The surface this nanobody covered was a mostly helical face of a DUF2019 domain-containing protein from Cohnella faecalis, together with some adjoining loops. All structures and binding effects described here came from modelling, and none is an experimental result.

Target sequence: MRVIGADTLELVQKQINDFIDAAIQHGECTEIGNSKLGNKFYKKIMMSSEVIKSSEKGKEVFLELMKHPNISVRLWSASFAYQNNPIEAEQVLQDIIGIKKSLVSFTAEITLNELKSGRLLM

Starting nanobody: QVQLQESGGGLVQPGGSLRLSCAASGRTLSRYDVSWFRQAPGKEREFVAVADKDGGSIFYADSVQGRFTVSRDDAKNTVYLQMNSLKPEDTAVYYCAIIKYGIGGRFDDYWGQGTQVTVSS

Structure prediction before any mutation:
């Protein structure tokens, strides 16, 4: 489905901004073990990702976000990019795992294992 | 449904050791990643250590690396936190928790009530 019109482009950009914000907050919830609040941001991430994935530039968006300074944004974007760009996405996840200073890096290790085994499809 | 209870806290001098236990009822711990967190007065709750259910990953916060060791005894349905070379900055309420890590879905967490550790002269 092609994106049509300036309003549609603004909608996709809003979803990208919402994705970034929700991924950051999900990561903060992970670090303190607040799963209830984290689940609300998980839902926002999944909703925004559906719009991004259906856009013409959705693959490029996730590839660009794999360079974001926030490690949770990189974790989520690499996970969404994995099926189409597994080598690049795995490298980003391995870099996060190598940090070893946070629960987000532990989450990245578990997530990569699930992606590689096929138990997780994004 | 699972209930967690920490024990083994107390008062200890700097350089001393304590072993905390996290015992579960209602479900077996062997199926879950088990985490330790702590919260000092006036501070945010912070991660201490996690034991992966598959035995492949155990990691520690930098502040406790080399001093604290997590272990599991699945036969007793218990996870332990061995705390050595204790410092005053380790003073906190310590919690065990079952939290799902990984981004593939939702999970309700389960927390214990906490056990106080005080490191003071």
């Amino acid at each position: 489905m092609r994106v049509i019109g300036a309003d549609t482009l603004e909608l996709v950009q809003k979803q990208i901004n919402d994705f970034i914000d929700a991924a950051i907050q999900h990561g903060e919830c992970t670090e303190i073990g607040n799963s209830k609040l984290g689940n609300k941001f998980y839902k926002k991430i999944m909703m925004s990702s559906e719009v991004i994935k259906s856009s013409e530039k959705g693959k490029e968006v996730f590839l660009e976000l794999m360079k974001h300074p926030n490690i949770s944004v990189r974790l989520w974007s690499a996970s969404f990019a994995y099926q189409n760009n597994p080598i690049e996405a795995e490298q980003v996840l391995q870099d996060i795992i190598g940090i070893k200073k946070s629960l987000v890096s532990f989450t990245a290790e578990i997530t990569l294992n699930e992606l590689k085994s096929g138990r997780l499809l994004m | 449904q699972v209930q967690l209870q920490e024990s083994g806290g107390g008062l200890v001098q700097p350089g001393g050791s304590l072993r905390l236990s996290c015992a579960a009822s209602g479900r077996t711990l062997s199926r879950y990643d088990v985490s330790w967190f702590r919260q000092a007065p006036g501070k945010e709750r912070e991660f201490v250590a996690v034991a992966d259910k598959d035995g492949g990953s155990i990691f520690y916060a930098d502040s406790v690396q080399g001093r604290f060791t997590v272990s599991r005894d699945d036969a007793k349905n218990t996870v332990y936190l061995q705390m050595n070379s204790l410092k005053p900055e380790d003073t906190a309420v310590y919690y065990c928790a079952i939290i799902k890590y990984g981004i593939g879905g939702r999970f309700d967490d389960y927390w214990g009530q906490g056990t106080q550790v005080t490191v003071s002269s």

Numbering runs sequentially along each chain, with no antibody scheme. Each mutant was made from the running best and compared with it.

The first mutant was Ile103Phe, in CDR3. The isoleucine lay against target Leu75, Trp76, Thr111 and Met122, and its backbone hydrogen-bonded to Thr111. Predicted affinity decreased. The phenylalanine found no stable contact, and although other CDR3 residues picked up target His26, Thr30 and Thr107, binder Asp52 lost target Phe106. The ring was probably too bulky for the site.

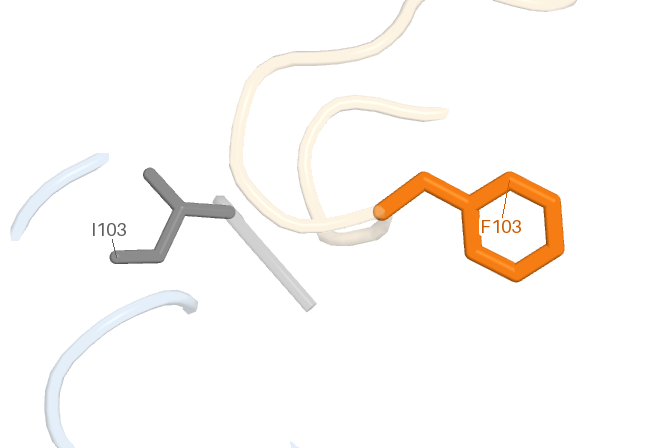
Ile103Phe, with the old binder laid onto the new pose, the old side chain gray and the new one orange; target residues, otherwise blue, are too distant to be drawn. Only one of the repeated predictions is pictured each time, with dashes for its possible hydrogen bonds; a bond that most other predictions lack is treated as absent in the text.

Phe59Glu replaced a CDR2 ring that rested on target Phe106. This mutant underperformed badly in silico, and the complex could not be modelled with confidence. Trading an aromatic contact for a charge beside a hydrophobic residue was the likely cost.

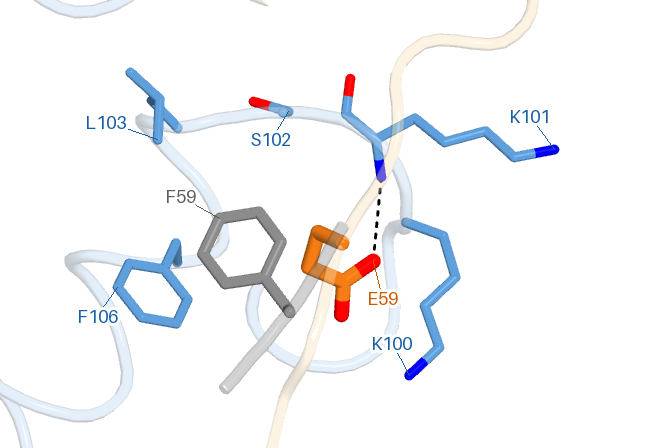
Phe59Glu with target Lys100, Lys101, Ser102, Leu103 and Phe106.

Arg106Pro changed a CDR3 residue that leaned on target Asn39 and Tyr42. Predicted affinity increased sharply, and this became the running best. Proline kept both partners. Elsewhere, binder Ile103 reached target Ser79, binder Phe107 reached target Thr30, and framework Phe47 formed a backbone hydrogen bond with target Glu31, while binder Asp109 stopped pressing on target Ser35. Proline restricts the backbone, so it may have held the loop in a shape that suited this surface.

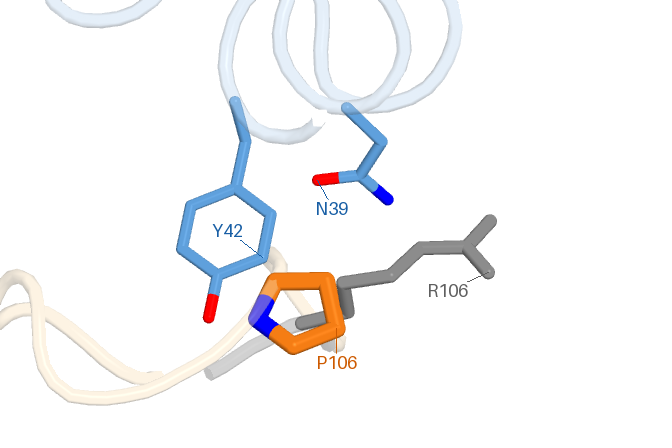
Arg106Pro with target Asn39 and Tyr42.

Ile103Asp put a carboxylate in place of the side chain now nestled among target Leu75, Trp76, Ser79, Thr111 and Met122. The result was a large decrease in predicted affinity, with no reliable binding arrangement. Burying a charge in such a nonpolar site would be expensive, which probably accounted for the loss.

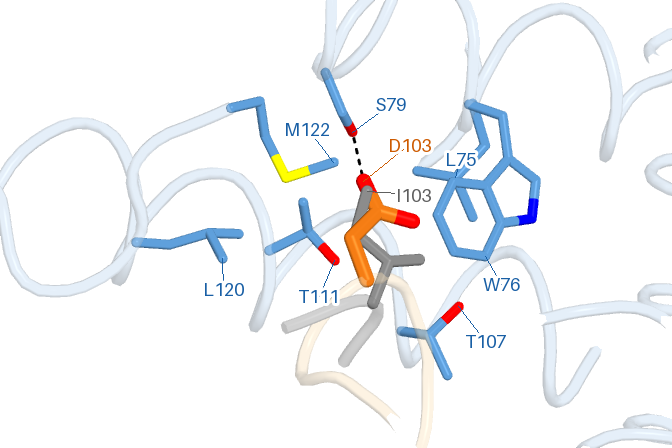
Ile103Asp with target Leu75, Trp76, Ser79, Thr107, Thr111, Leu120 and Met122.

Phe107Leu shrank a CDR3 side chain that spanned target His26, Thr30, Ser35, Gly38 and Asn39, with a backbone hydrogen bond to Asn39. Predicted affinity was essentially unchanged, and phenylalanine stayed. Leucine retained only the Ser35 contact and the hydrogen bond, suggesting that the ring's wider reach added little.

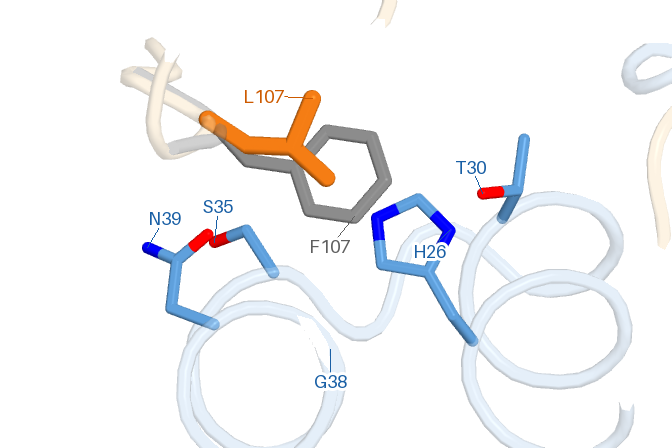
Phe107Leu with target His26, Thr30, Ser35, Gly38 and Asn39.

In Tyr101Arg, the CDR3 residue being replaced sat against target Leu103 and Phe106. The mutant underperformed in silico. Arginine touched the same residues, so the contacts alone did not explain the drop, though a flat ring may suit these hydrophobic partners better than a flexible, charged chain.

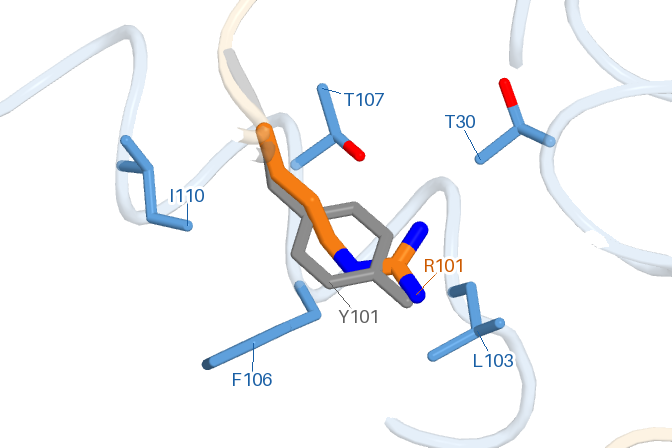
Tyr101Arg with target Thr30, Leu103, Phe106, Thr107 and Ile110.

Gly102Ser added a small side chain where CDR3 only grazed target Thr107, Ile110 and Thr111. It performed on a par with the running best in silico and was not kept. Serine did hydrogen-bond to target Glu114, but an exposed bond like this may only replace one made with water.

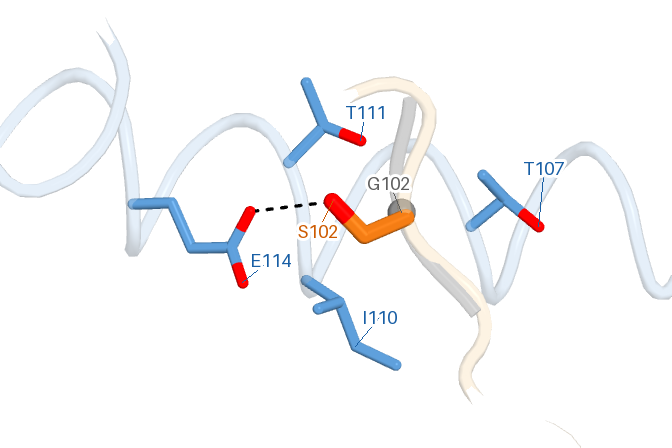
Gly102Ser with target Thr107, Ile110, Thr111 and Glu114.

Gly105Leu altered another CDR3 glycine, one that just brushed target Tyr42. This mutant outperformed the running best in silico and took its place, with Pro106 carried along. Leucine itself still made only glancing contact with Tyr42. However, the backbone of neighbouring Gly104 gained a hydrogen bond to that tyrosine, while binder Ile103 lost target Met122. The benefit was probably indirect, through a change in the loop's preferred shape.

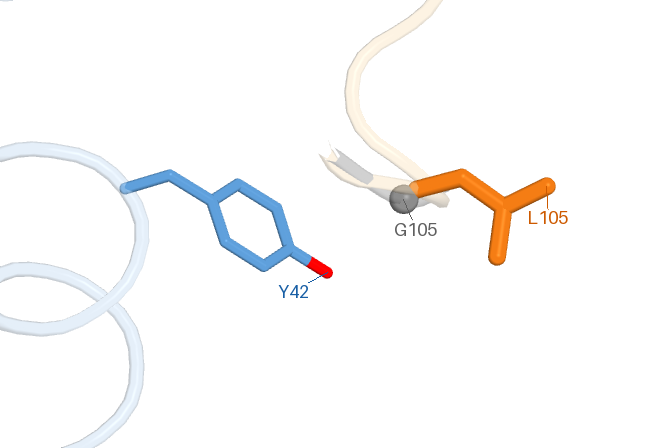
Gly105Leu with target Tyr42.

Ile103Val trimmed one carbon from the residue touching target Leu75, Trp76, Ser79 and Thr111. Predicted affinity held about level, so isoleucine remained. Valine exchanged Ser79 for Met122 and kept the other contacts, including the backbone hydrogen bond to Thr111. Taken with the phenylalanine and aspartate results, this pointed to a site suited to a compact, branched hydrophobic residue.

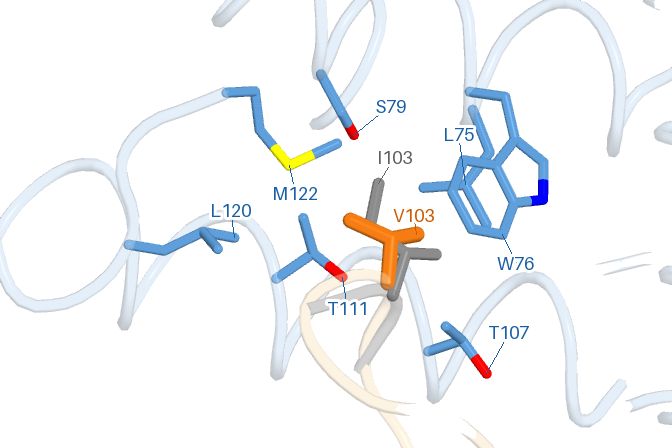
Ile103Val with target Leu75, Trp76, Ser79, Thr107, Thr111, Leu120 and Met122.

Phe107Tyr added a hydroxyl to the ring lying across target His26, Thr30, Ser35, Gly38 and Asn39. It made no real difference to predicted affinity and was not carried forward. Tyrosine hydrogen-bonded to Thr30 and lost its close fit against Gly38 and Asn39. Like leucine, it preserved the Ser35 contact and the backbone bond to Asn39, which may have mattered more than the exact side chain.

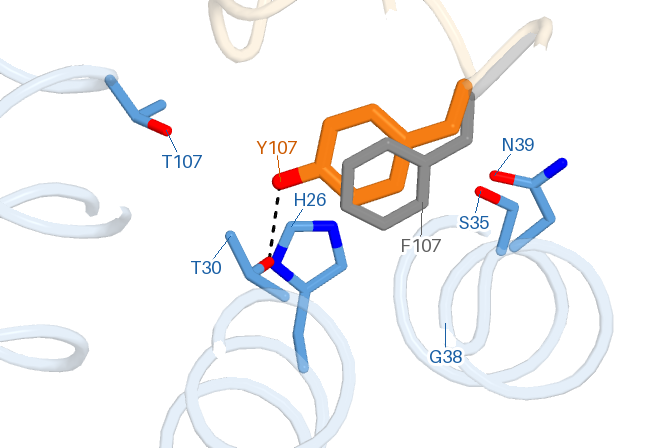
Phe107Tyr with target His26, Thr30, Ser35, Gly38, Asn39 and Thr107.

Val34Ile enlarged a CDR1 residue that had no consistent contact with the target. The mutant roughly matched the running best in silico, and valine was retained. Isoleucine made no lasting contact either, as one might expect of a conservative edit outside the interface.

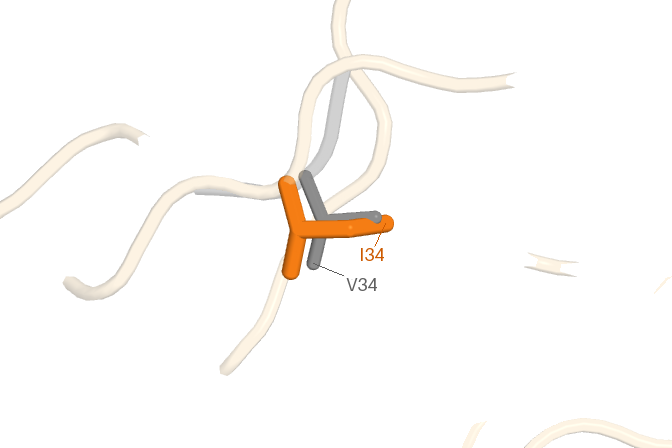
Val34Ile, with no target residue near enough to be drawn.

Phe59Trp put a larger ring at the CDR2 position, which by then touched target Lys100, Ser105, Phe106 and Glu109. Predicted affinity decreased. Tryptophan kept these partners and added target Ile97, but the backbone hydrogen bond between binder Phe47 and target Glu31 disappeared. The extra bulk may have nudged the framework out of place. Since glutamate had also fared poorly, both size and chemistry seemed to matter here.

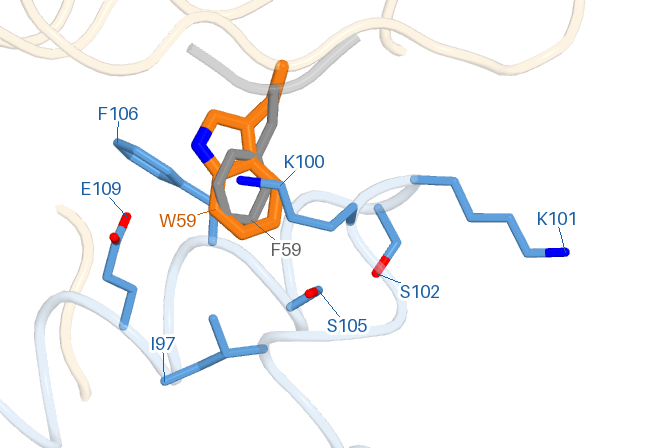
Phe59Trp with target Ile97, Lys100, Lys101, Ser102, Ser105, Phe106 and Glu109.

Asp109Ser shortened a CDR3 residue that was hydrogen-bonded to target Ser35. In silico, it underperformed by a wide margin. Serine hardly reached Ser35, binder Gly104 lost its bond to target Tyr42, and binder Phe107 came away from target His26 and Thr30. New contacts from binder Ile99 to target Gly33 and from binder Ile103 to target Met122 did not compensate. The aspartate apparently helped anchor the whole loop.

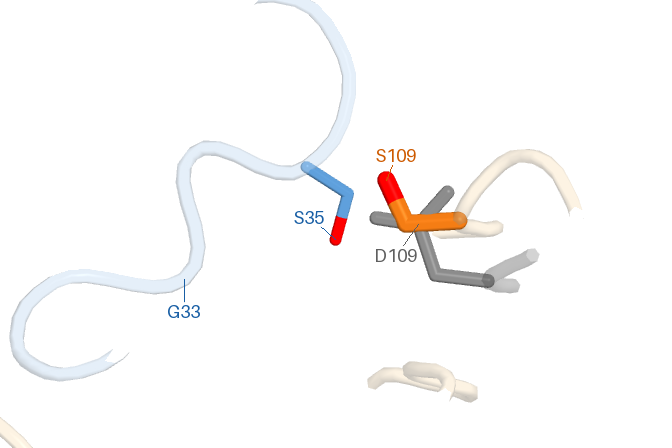
Asp109Ser with target Gly33 and Ser35.

Pro106Thr removed the CDR3 proline resting on target Asn39 and Tyr42. A steep decrease in predicted affinity followed. Threonine touched only Tyr42, and binder Gly104 lost its hydrogen bond to that residue. Binder Ile103 gained target Leu120 but gave up Ser79 and its backbone bond to Thr111. With both arginine and threonine trailing proline, backbone rigidity was the likeliest explanation.

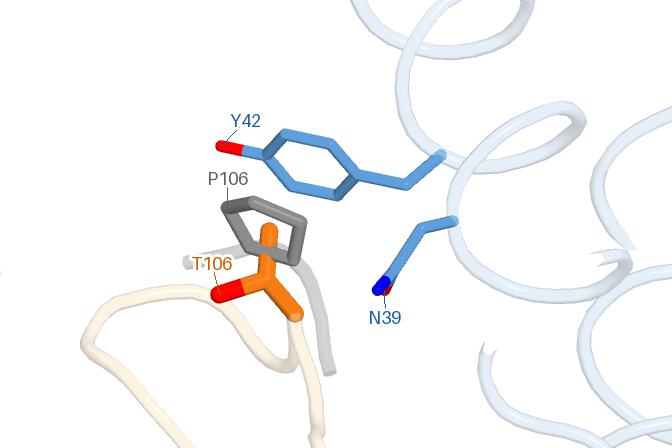
Pro106Thr with target Asn39 and Tyr42.

Ser57Arg lengthened a CDR2 residue that hydrogen-bonded to target Glu109. The mutant underperformed heavily in silico. Arginine formed a salt bridge with Glu109, and binder Asp52 no longer sat close to that like-charged glutamate. Yet the new positive charge also landed near target Lys100. That repulsion, perhaps along with crowding, may have outweighed the salt bridge.

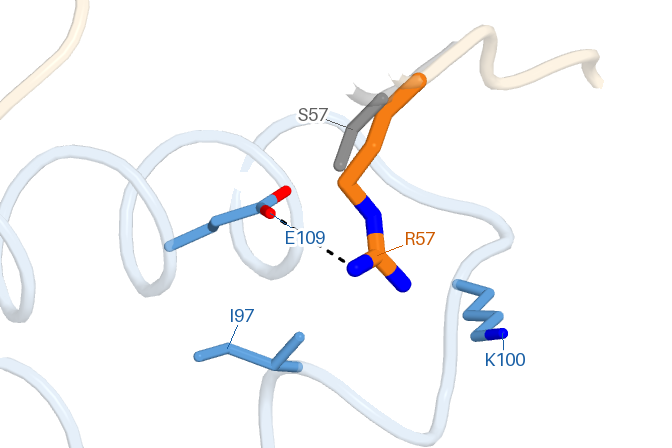
Ser57Arg with target Ile97, Lys100 and Glu109.

The best design overall was Gly105Leu + Arg106Pro. It far outperformed the starting nanobody in silico, and its interface was modelled with confidence.

Final nanobody: QVQLQESGGGLVQPGGSLRLSCAASGRTLSRYDVSWFRQAPGKEREFVAVADKDGGSIFYADSVQGRFTVSRDDAKNTVYLQMNSLKPEDTAVYYCAIIKYGIGLPFDDYWGQGTQVTVSS

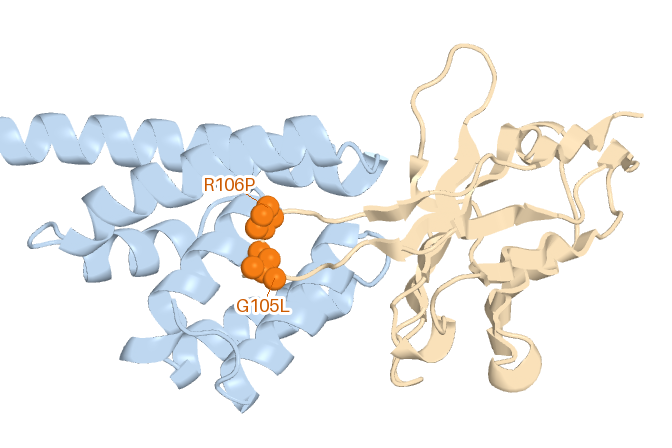
The final complex, with the target pale blue, the binder pale orange and the side chains of Gly105Leu + Arg106Pro as orange spheres.

For this target, the predictions favored a well-braced CDR3. That meant proline at binder position 106 against target Asn39 and Tyr42, leucine over glycine at binder 105, and aspartate at binder 109 to hydrogen-bond with target Ser35. Binder 103 did best with isoleucine or valine in the site formed by target Leu75, Trp76 and Thr111. The hydrophobic patch at target Leu103 and Phe106 favored aromatic cover from binder Tyr101 and Phe59, while little Ser57 suited target Glu109. Framework Phe37, Arg45, Phe47 and Trp111 met the target around Glu31 to Gly33, and binder Asp62 paired with target Lys101, though none of these was varied. Binder positions 34, 102 and 107 tolerated the edits tried.

The predictions disfavored charges on the hydrophobic sites, oversized rings at binder 59 or 103, arginine near target Lys100, and edits likely to loosen CDR3. An extra contact, hydrogen bond or salt bridge was not enough by itself to raise predicted affinity.